Interviewer: What is the target?

Designer: A glutathione S-transferase from Gammaproteobacteria, possibly just one domain of it. The site is a largely hydrophobic patch of loops and neighbouring helix.

Interviewer: The target sequence is: MFKLYGFPVSNYYNMVKLTLLEKGFDFEEVITRPSQEEDFLNISPMGKIPCLEVKEGAISETNVIFDFLEELSSDFPLYPLDPFERAKVRELSKSIELYLELVVRQLYGVALFGAPADEALNAKVNEQLDKGVASLNRILIFSPFAAGEVMTYADFMLYYTVTLGNMATQKALGRDLCDDLPGLKAWLGVMDSNPLVQKVNAERDEALKEMMAK

The starting binder, a 94-residue minibinder, is: MSEEEEEEEKFLKELRYTRSIMKSQIKLLQFLKELMKKPGGDEEYRELFEENAKLFLKRLYKVYEKYYEKYGSDPELKEFFEEMLSAFKKLFEE

Backbone model:
């Protein structure tokens, strides 16, 4: 029995949760927040979530967990078979993480959690987004999936990046990522139609409601 | 391992990968069909359904084009075509 450490509001947690559901793995959700407590650092060296515990031990870092799960099961493949095509999916997934997700997450304090408006931050993020969006437009295919004809881990990375990130860019910057990334809107419809995505999102939304009601 | 054994191993690996992908495409087509039944859904999702149906058929044809001449009597390839054609036809049944 796998144990997935994290919490349902977390984007990266939900990327791994969706992978486990799609591939049909049995797992227990262990509600955990990021922590520098020694007990948690022993299983997640940076104290971050998600962390996946299996029989052999614990693994952190979402892209590492993706690779492990793909090697463990050929069911519902999320990488193409050809090595170069696999590399291109990894390139896209990493580019989304570095140049979109890490960029937009800087806005979450202002856009989602009541931090005061920050003109300098917004200007910095707009500049980073211009470059990141231009880069991603060179790589994204949307026919109908992020990397081409087949759904991959890049779709999971992009989906949980943009569904929260676009809310933040709209609130803080007045910027709609669907305008920045042609094809994104139609692609969201494709991803939203997946019942396992709907399940993950319903549990995320319920957890978010509980958190915001406090 | 002989060159012929290596080629057969590669063929089966590629076929099994393609089978998995096309099963996922069928699920997507089923989801789109359900979305098309909702108010406004036909207008919103018909193009996506048609594009993905064409993609499914194109992939099926590519498997035929690549493997049928050499492996047409292979039982796993026969099962593949039977499964894929049956699943696709069911998309257009009630």
């Amino acid at each position: 029995m796998f144990k997935l450490y994290g919490f349902p509001v977390s984007n990266y947690y939900n990327m791994v949760k969706l992978t486990l559901l799609e591939k049909g793995f049995d797992f227990e959700e262990v509600i955990t927040r990021p922590s520098q407590e020694e007990d948690f650092l022993n299983i997640s060296p940076m104290g971050k979530i998600p962390c996946l515990e299996v029989k052999e031990g614990a693994i952190s870092e979402t892209n590492v967990i993706f690779d492990f799960l793909e090697e463990l099961s050929s069911d519902f493949p999320l990488y193409p078979l050809d090595p170069f095509e696999r590399a291109k999916v990894r390139e896209l997934s990493k580019s989304i993480e570095l140049y979109l997700e890490l960029v937009v997450r800087q806005l979450y304090g202002v856009a989602l959690f009541g931090a005061p408006a920050d003109e300098a931050l917004n200007a910095k993020v707009n500049e980073q987004l211009d470059k990141g969006v231009a880069s991603l437009n060179r790589i994204l295919i949307f026919s109908p999936f992020a990397a081409g004809e087949v759904m991959t881990y890049a779709d999971f990375m992009l989906y949980y990046t943009v569904t929260l990130g676009n809310m933040a860019t709209q609130k803080a910057l007045g910027r709609d990522l669907c305008d920045d990334l042609p094809g994104l809107k139609a692609w969201l419809g494709v991803m939203d139609s997946n019942p396992l995505v709907q399940k993950v999102n319903a549990e995320r939304d319920e957890a978010l409601k509980e958190m915001m009601a406090k | 391992m002989s060159e012929e054994e290596e080629e057969e191993e590669k063929f089966l690996k590629e076929l099994r990968y393609t089978r998995s992908i096309m099963k996922s495409q069928i699920k997507l087509l089923q989801f789109l069909k359900e979305l098309m039944k909702k108010p406004g859904g036909d207008e919103e999702y018909r193009e996506l359904f048609e594009e993905n149906a064409k993609l499914f058929l194109k992939r099926l044809y590519k498997v035929y084009e690549k493997y049928y001449e050499k492996y047409g009597s292979d039982p796993e390839l026969k099962e593949f075509f039977e499964e894929m054609l049956s699943a696709f036809k069911k998309l257009f049944e009630e």

How do they meet?

Designer: The binder's first helix runs from target P77, P80 and L81, past F145, to S193, N194 and P195. Its second helix meets target E149. All structures and binding changes here are computed, and none is confirmed by measurement.

Interviewer: What do L28F and L55V together do to affinity?

Designer: They are predicted to reduce it. Binder L28 rests on target F145, and L55 on target E149. One grows and the other shrinks, which may spoil the fit, but the mutant has no reliable pose to show how.

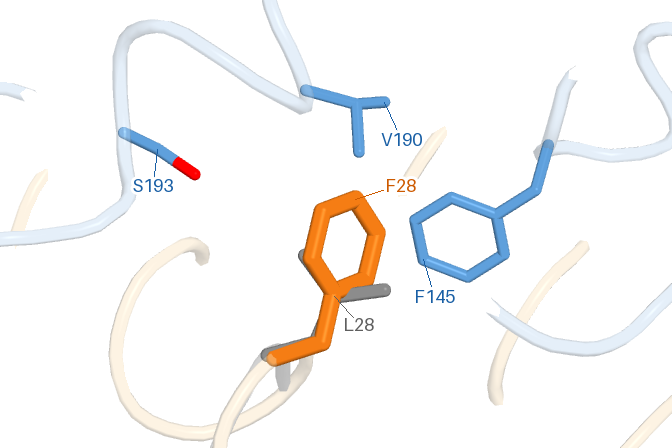
L28F overlaid on the earlier pose near target F145, V190 and S193, with the old side chain gray, the new one orange and target residues blue. Here and below, any dashes link polar atoms that lie close in one sampled model; the text counts only contacts that most of the models share.

Interviewer: True or false: the E14K, F31Y, L48E mutant and the working design bind about equally.

Designer: False; its predicted binding is far worse, and its placement uncertain. Binder E14 grazes target L81, F31 lies against target S193 to P195, and L48 brushes target A186 and V190. A charge beside those last nonpolar residues could be costly, though any of the mutations may contribute.

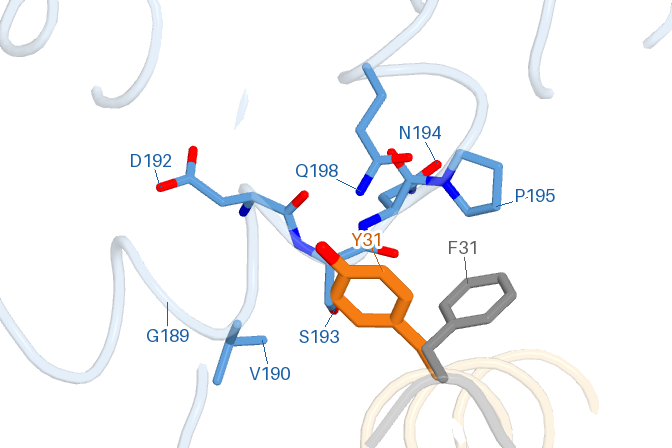
F31Y overlaid on the earlier pose near target S193, N194 and P195.

Interviewer: Describe how the E14H, L28V, R59S mutant binds.

Designer: More weakly than the working design, by prediction, with no dependable pose. Besides altering binder 14 near target L81, it shortens the side chain facing target F145. Serine also cannot replace binder R59's salt bridge to target E149.

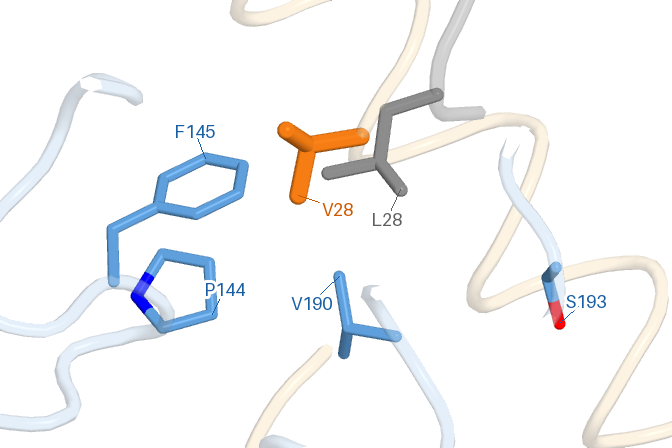
L28V beside target P144, F145 and V190.

Interviewer: Do K13Y, S20Y and Q25Y hurt binding?

Designer: Yes, badly, in the prediction. Binder K13 only skims target L81, S20 sits against target P77, and Q25 has no steady partner. The rings may crowd the interface, but the pose is too uncertain to tell.

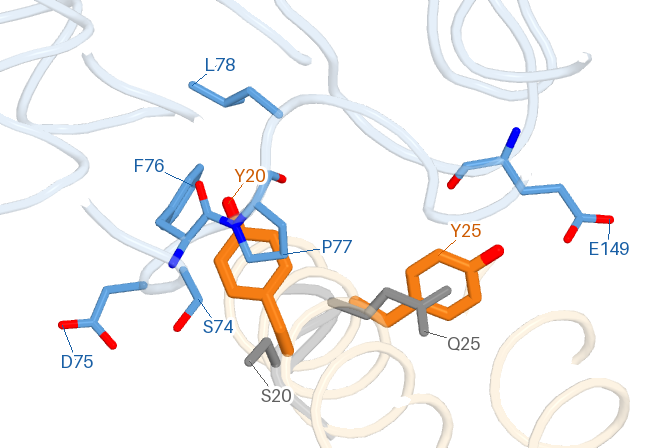
S20Y and Q25Y overlaid on the earlier pose near target F76, P77 and E149.

Interviewer: What do S20A, I21F and F31Y do to affinity?

Designer: Predicted affinity drops sharply, with no clear placement. Binder S20 and I21 both touch target P77, and I21 also meets V150, where a ring may fit poorly. The hydroxyl added at binder 31, near target N194, is another possible cause.

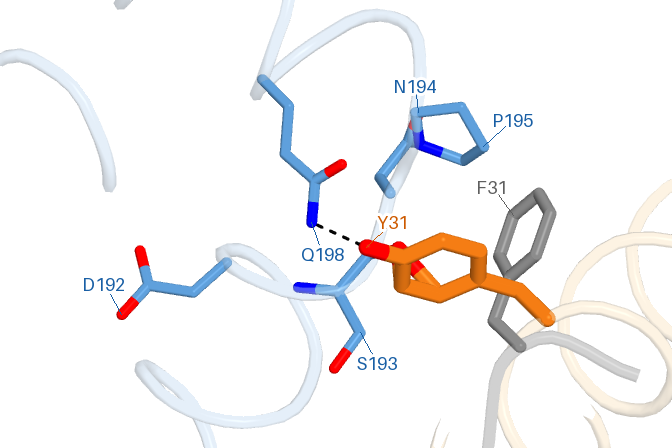
F31Y beside target S193, N194 and P195.

Interviewer: The K13Y, Y17F, F31Y mutant matches the working design: true or false?

Designer: False; it is expected to bind worse. Binder Y17, which covers target P77, P80 and L81, loses its hydroxyl, while positions 13 and 31 become tyrosines. With no trustworthy pose, their effects cannot be separated.

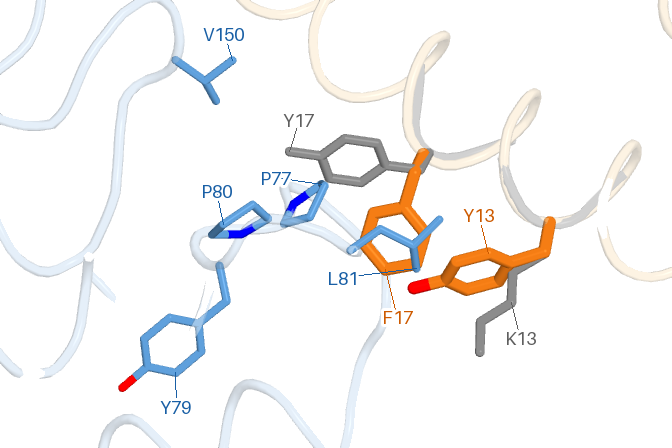
Y17F and K13Y overlaid on the earlier pose near target P77, P80 and L81.

Interviewer: How does the K13Y, I21L, L28F mutant compare?

Designer: It is modelled as binding much more weakly, without a settled pose. Binder 21 changes its branching against target P77 and V150, while 13 and 28 gain rings near target L81 and F145. Keeping side chains hydrophobic does not guarantee that their shapes fit.

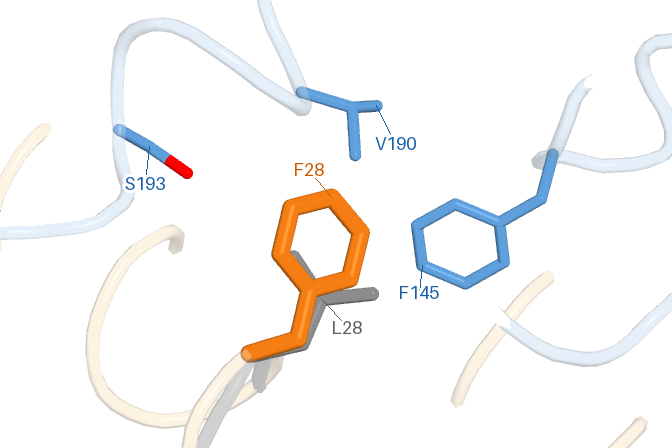
L28F overlaid on the earlier pose near target F145, V190 and S193.

Interviewer: Does Y17H alone hurt?

Designer: Yes, it hurts predicted binding and leaves the pose in doubt. Histidine is smaller and more polar than tyrosine, so in this design it may cover target P77, P80 and L81 less well.

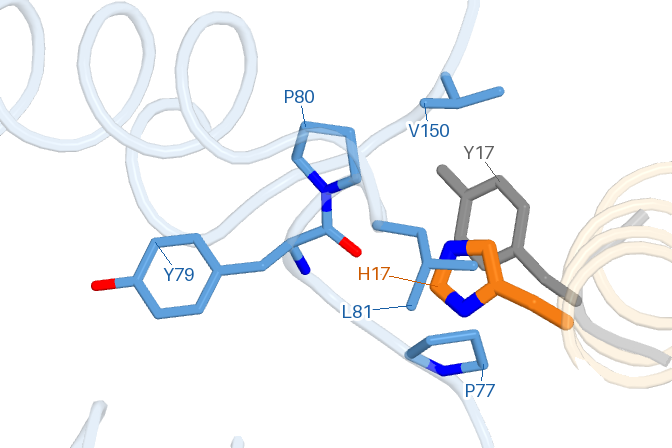
Y17H beside target P77, Y79, P80 and L81.

Interviewer: What does I21A do to affinity?

Designer: It reduces computed affinity. No firm pose emerges, but alanine probably leaves a gap where the binder's isoleucine meets target P77 and V150.

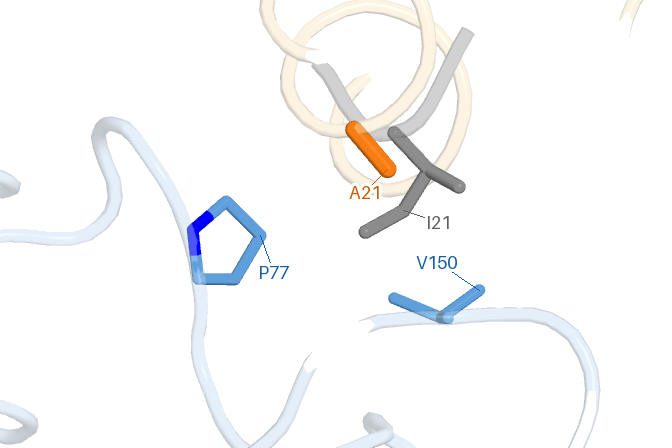
I21A beside target P77 and V150.

Interviewer: True or false: the Y17H, L48W, L55N mutant binds about as well as the working design.

Designer: False; it is predicted to bind far better, and becomes the working design. Binder L48 only brushes target A186 and V190, whereas W48 nestles against F142, P144, A186, W187 and V190 and hydrogen-bonds to the F142 backbone. Tryptophan offers both a broad nonpolar face and an NH donor.

Binder N55 adds a hydrogen bond to target E149, and H17 keeps the tyrosine's contacts. Binder L35 moves from target S193 to G189 and V190, and binder E44 meets target A186. Since Y17H alone weakens predicted binding, the gain probably comes from W48, N55 or both.

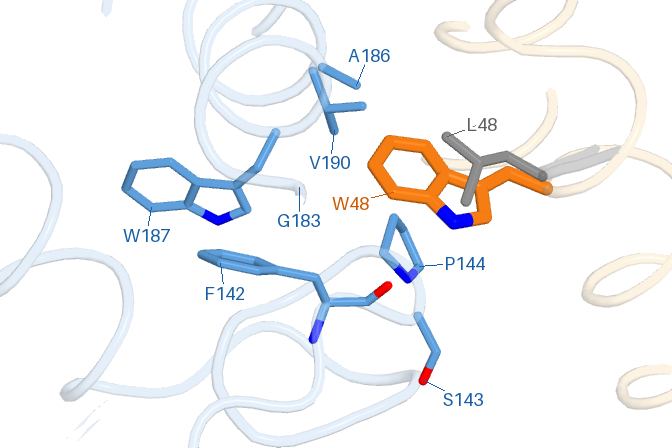
L48W, with the old binder overlaid on the new pose, among target F142, P144, A186, W187 and V190.

Interviewer: Describe how the P39N mutant binds.

Designer: Much more weakly, by prediction, with no reliable pose. Binder P39 lies in a loop without steady target contact, so contacts don't explain this. Proline's rigidity may help position the helices.

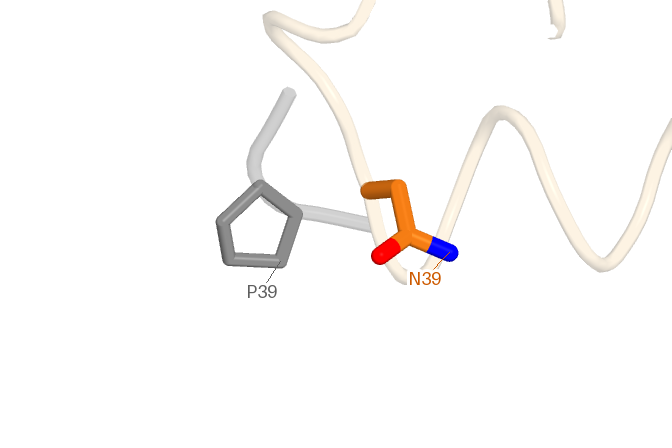
P39N, with no target residue close enough to draw.

Interviewer: Does N55D hurt?

Designer: Yes, predicted binding suffers greatly and the placement becomes unclear. Binder N55 can donate a hydrogen bond to target E149. Aspartate has nearly the same shape but lacks that donor, and its negative charge probably repels the glutamate.

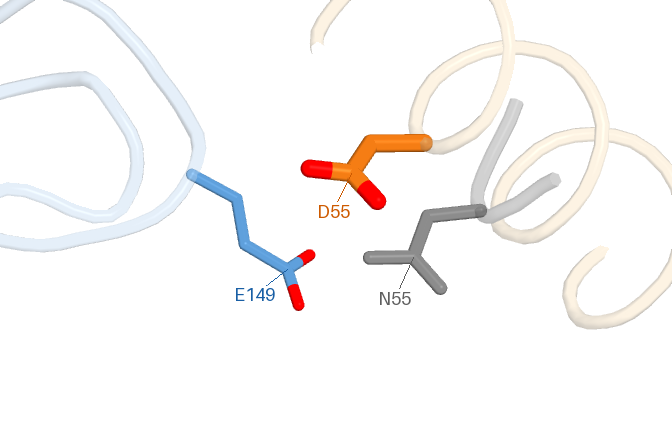
N55D beside target E149.

Interviewer: What does K27R do to affinity?

Designer: It raises predicted affinity, and is carried forward. Binder K27 has no steady partner, while R27 forms a salt bridge with target E22 and lies against F76. Arginine's longer reach and flat charged tip plausibly suit both, although binder H17 loses touch with target P80.

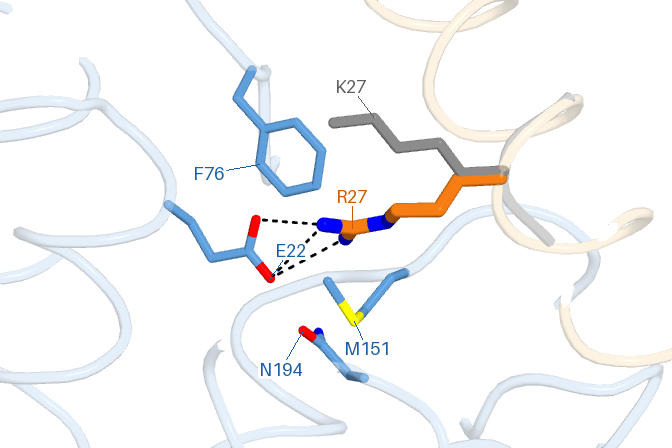
K27R beside target E22 and F76.

Interviewer: The L35I mutant and the working design bind about equally: true or false?

Designer: False; the mutant is computed to bind far worse. Binder 35 leaves target G189 and V190 for S193, and binder W48 loses its packing against target F142. Isoleucine branches closer to the backbone, which may unsettle the neighbouring fit.

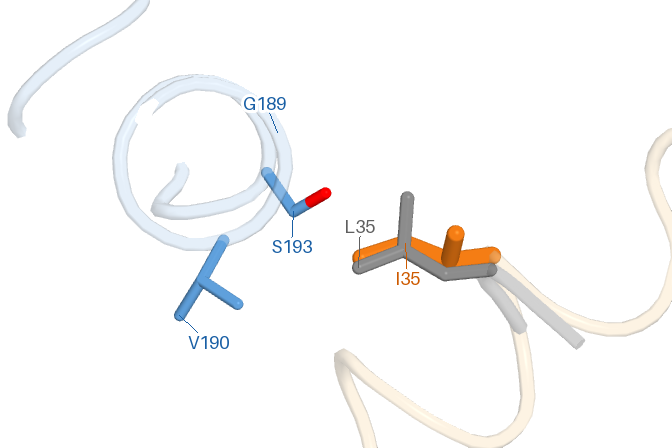
L35I beside target G189, V190 and S193.

Interviewer: How does the E44R, Y45R mutant compare?

Designer: Its predicted binding is much weaker, with no dependable pose. Binder E44 and Y45 both rest on target A186, and Y45 hydrogen-bonds to its backbone. Arginines may lose that fit and bring positive charge too near target K185.

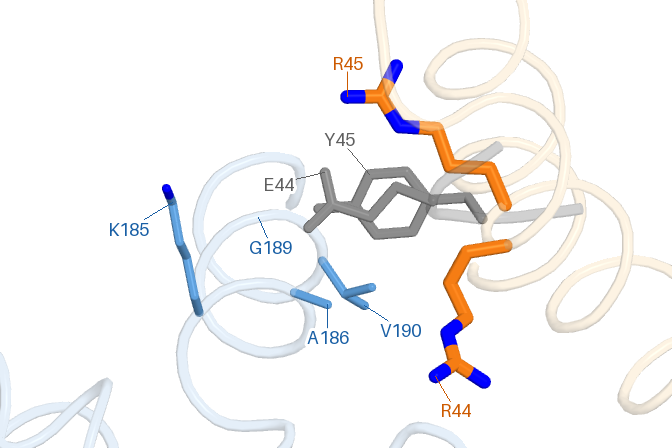
E44R and Y45R overlaid on the earlier pose near target K185 and A186.

Interviewer: Do S20K, L28Y and W48L hurt?

Designer: Yes, severely, according to the prediction. Binder 20 grows against target P77, as does 28 against target P144 and F145. Leucine at 48 cannot make tryptophan's hydrogen bond to target F142 or match its breadth. That is a likely cost, but it isn't isolated and the pose is uncertain.

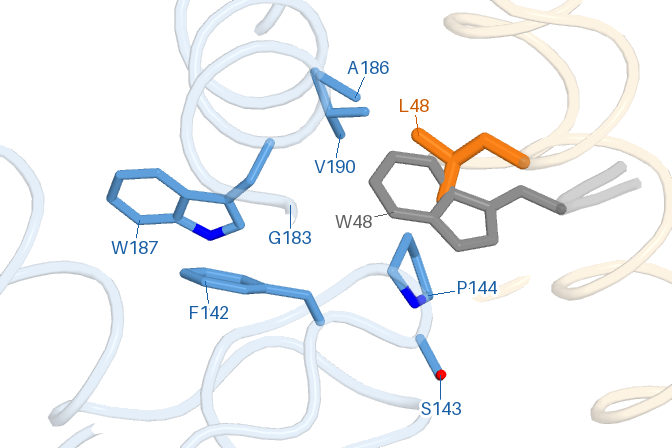
W48L among target F142, P144, A186, W187 and V190.

Interviewer: What do S20G and F31I do to affinity?

Designer: They raise it in the prediction, and both enter the working design. Binder G20 only grazes target P77, where serine sat against it. Binder I31 keeps target S193 and N194 and trades P195 for V190. Binder H17 regains target P80 and hydrogen-bonds to the Y79 backbone, while binder L35 loses target G189. Smaller side chains may let the helix settle better, though neither mutation can take sole credit.

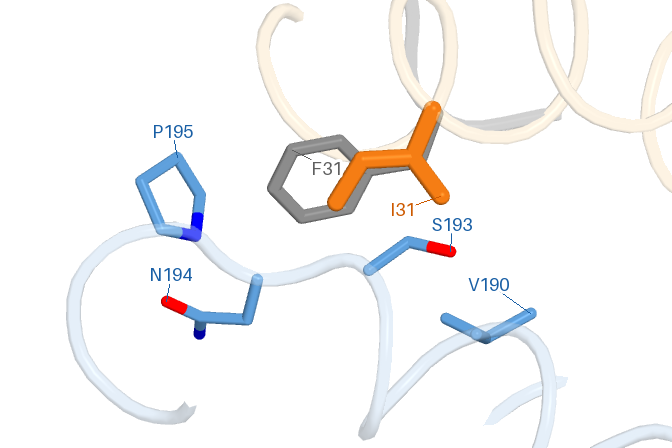
F31I beside target V190, S193, N194 and P195.

Interviewer: True or false: the L28F, E51I mutant binds about as well as the working design.

Designer: False; it is predicted to bind worse. Binder F28 keeps target P144 and F145 and adds V190, and binder Q25 now touches target V150. Binder 51 has no steady contact before or after. The contacts don't explain the loss, and having more of them is no guarantee.

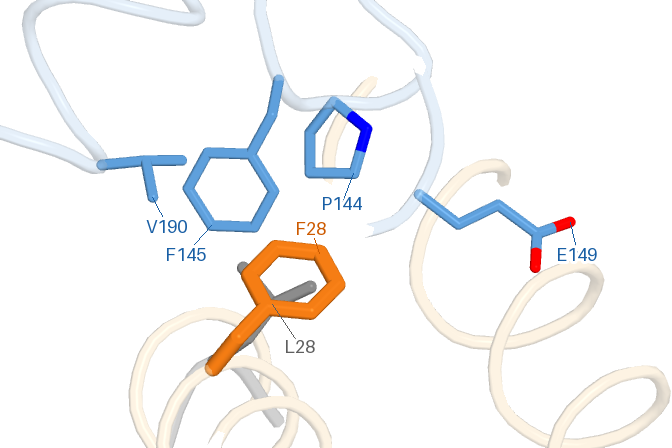
L28F beside target P144, F145 and V190.

Interviewer: Which design is best overall?

Designer: The one carrying Y17H, S20G, K27R, F31I, L48W and L55N. Its modelled interface is confident, and it is predicted to bind far better than the start.

Its sequence is: MSEEEEEEEKFLKELRHTRGIMKSQIRLLQILKELMKKPGGDEEYREWFEENAKNFLKRLYKVYEKYYEKYGSDPELKEFFEEMLSAFKKLFEE

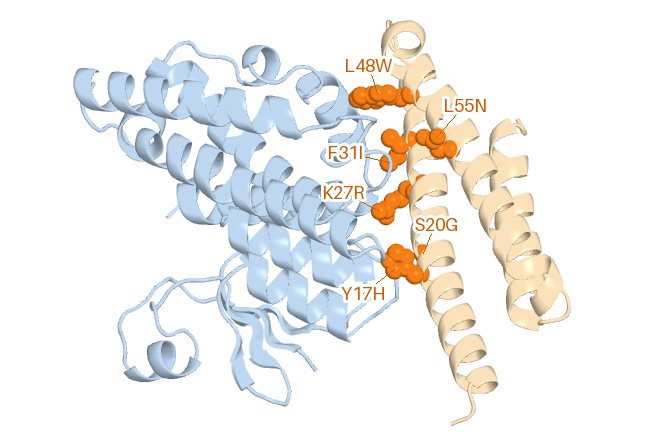
The final complex, with the target pale blue, the binder pale orange and side chains that differ from the start as orange spheres.

Interviewer: What does this target want from a binder?

Designer: The predictions favor a hydrophobic strip of binder I21, L28, I31 and L35, running from target P77 and V150 past F145 to V190. They favor tryptophan at binder 48 against target F142, P144 and W187, with binder E44 and Y45 on target A186. Around these, binder R27 pairs with target E22, and binder N55 and R59 with target E149. Histidine at binder 17 and glycine at 20 suit the target's P77 loop in the final combination, though histidine fares worse alone.

They disfavor a negative charge at binder 55, alanine at 21, isoleucine at 35 and asparagine in place of the loop's P39. Every mutant with a ring at binder 28, tyrosine at 13 or 31, or a bulky residue at 20 also fares worse, as does the one with arginines at 44 and 45. Those mutations always come with others, so they are weaker warnings.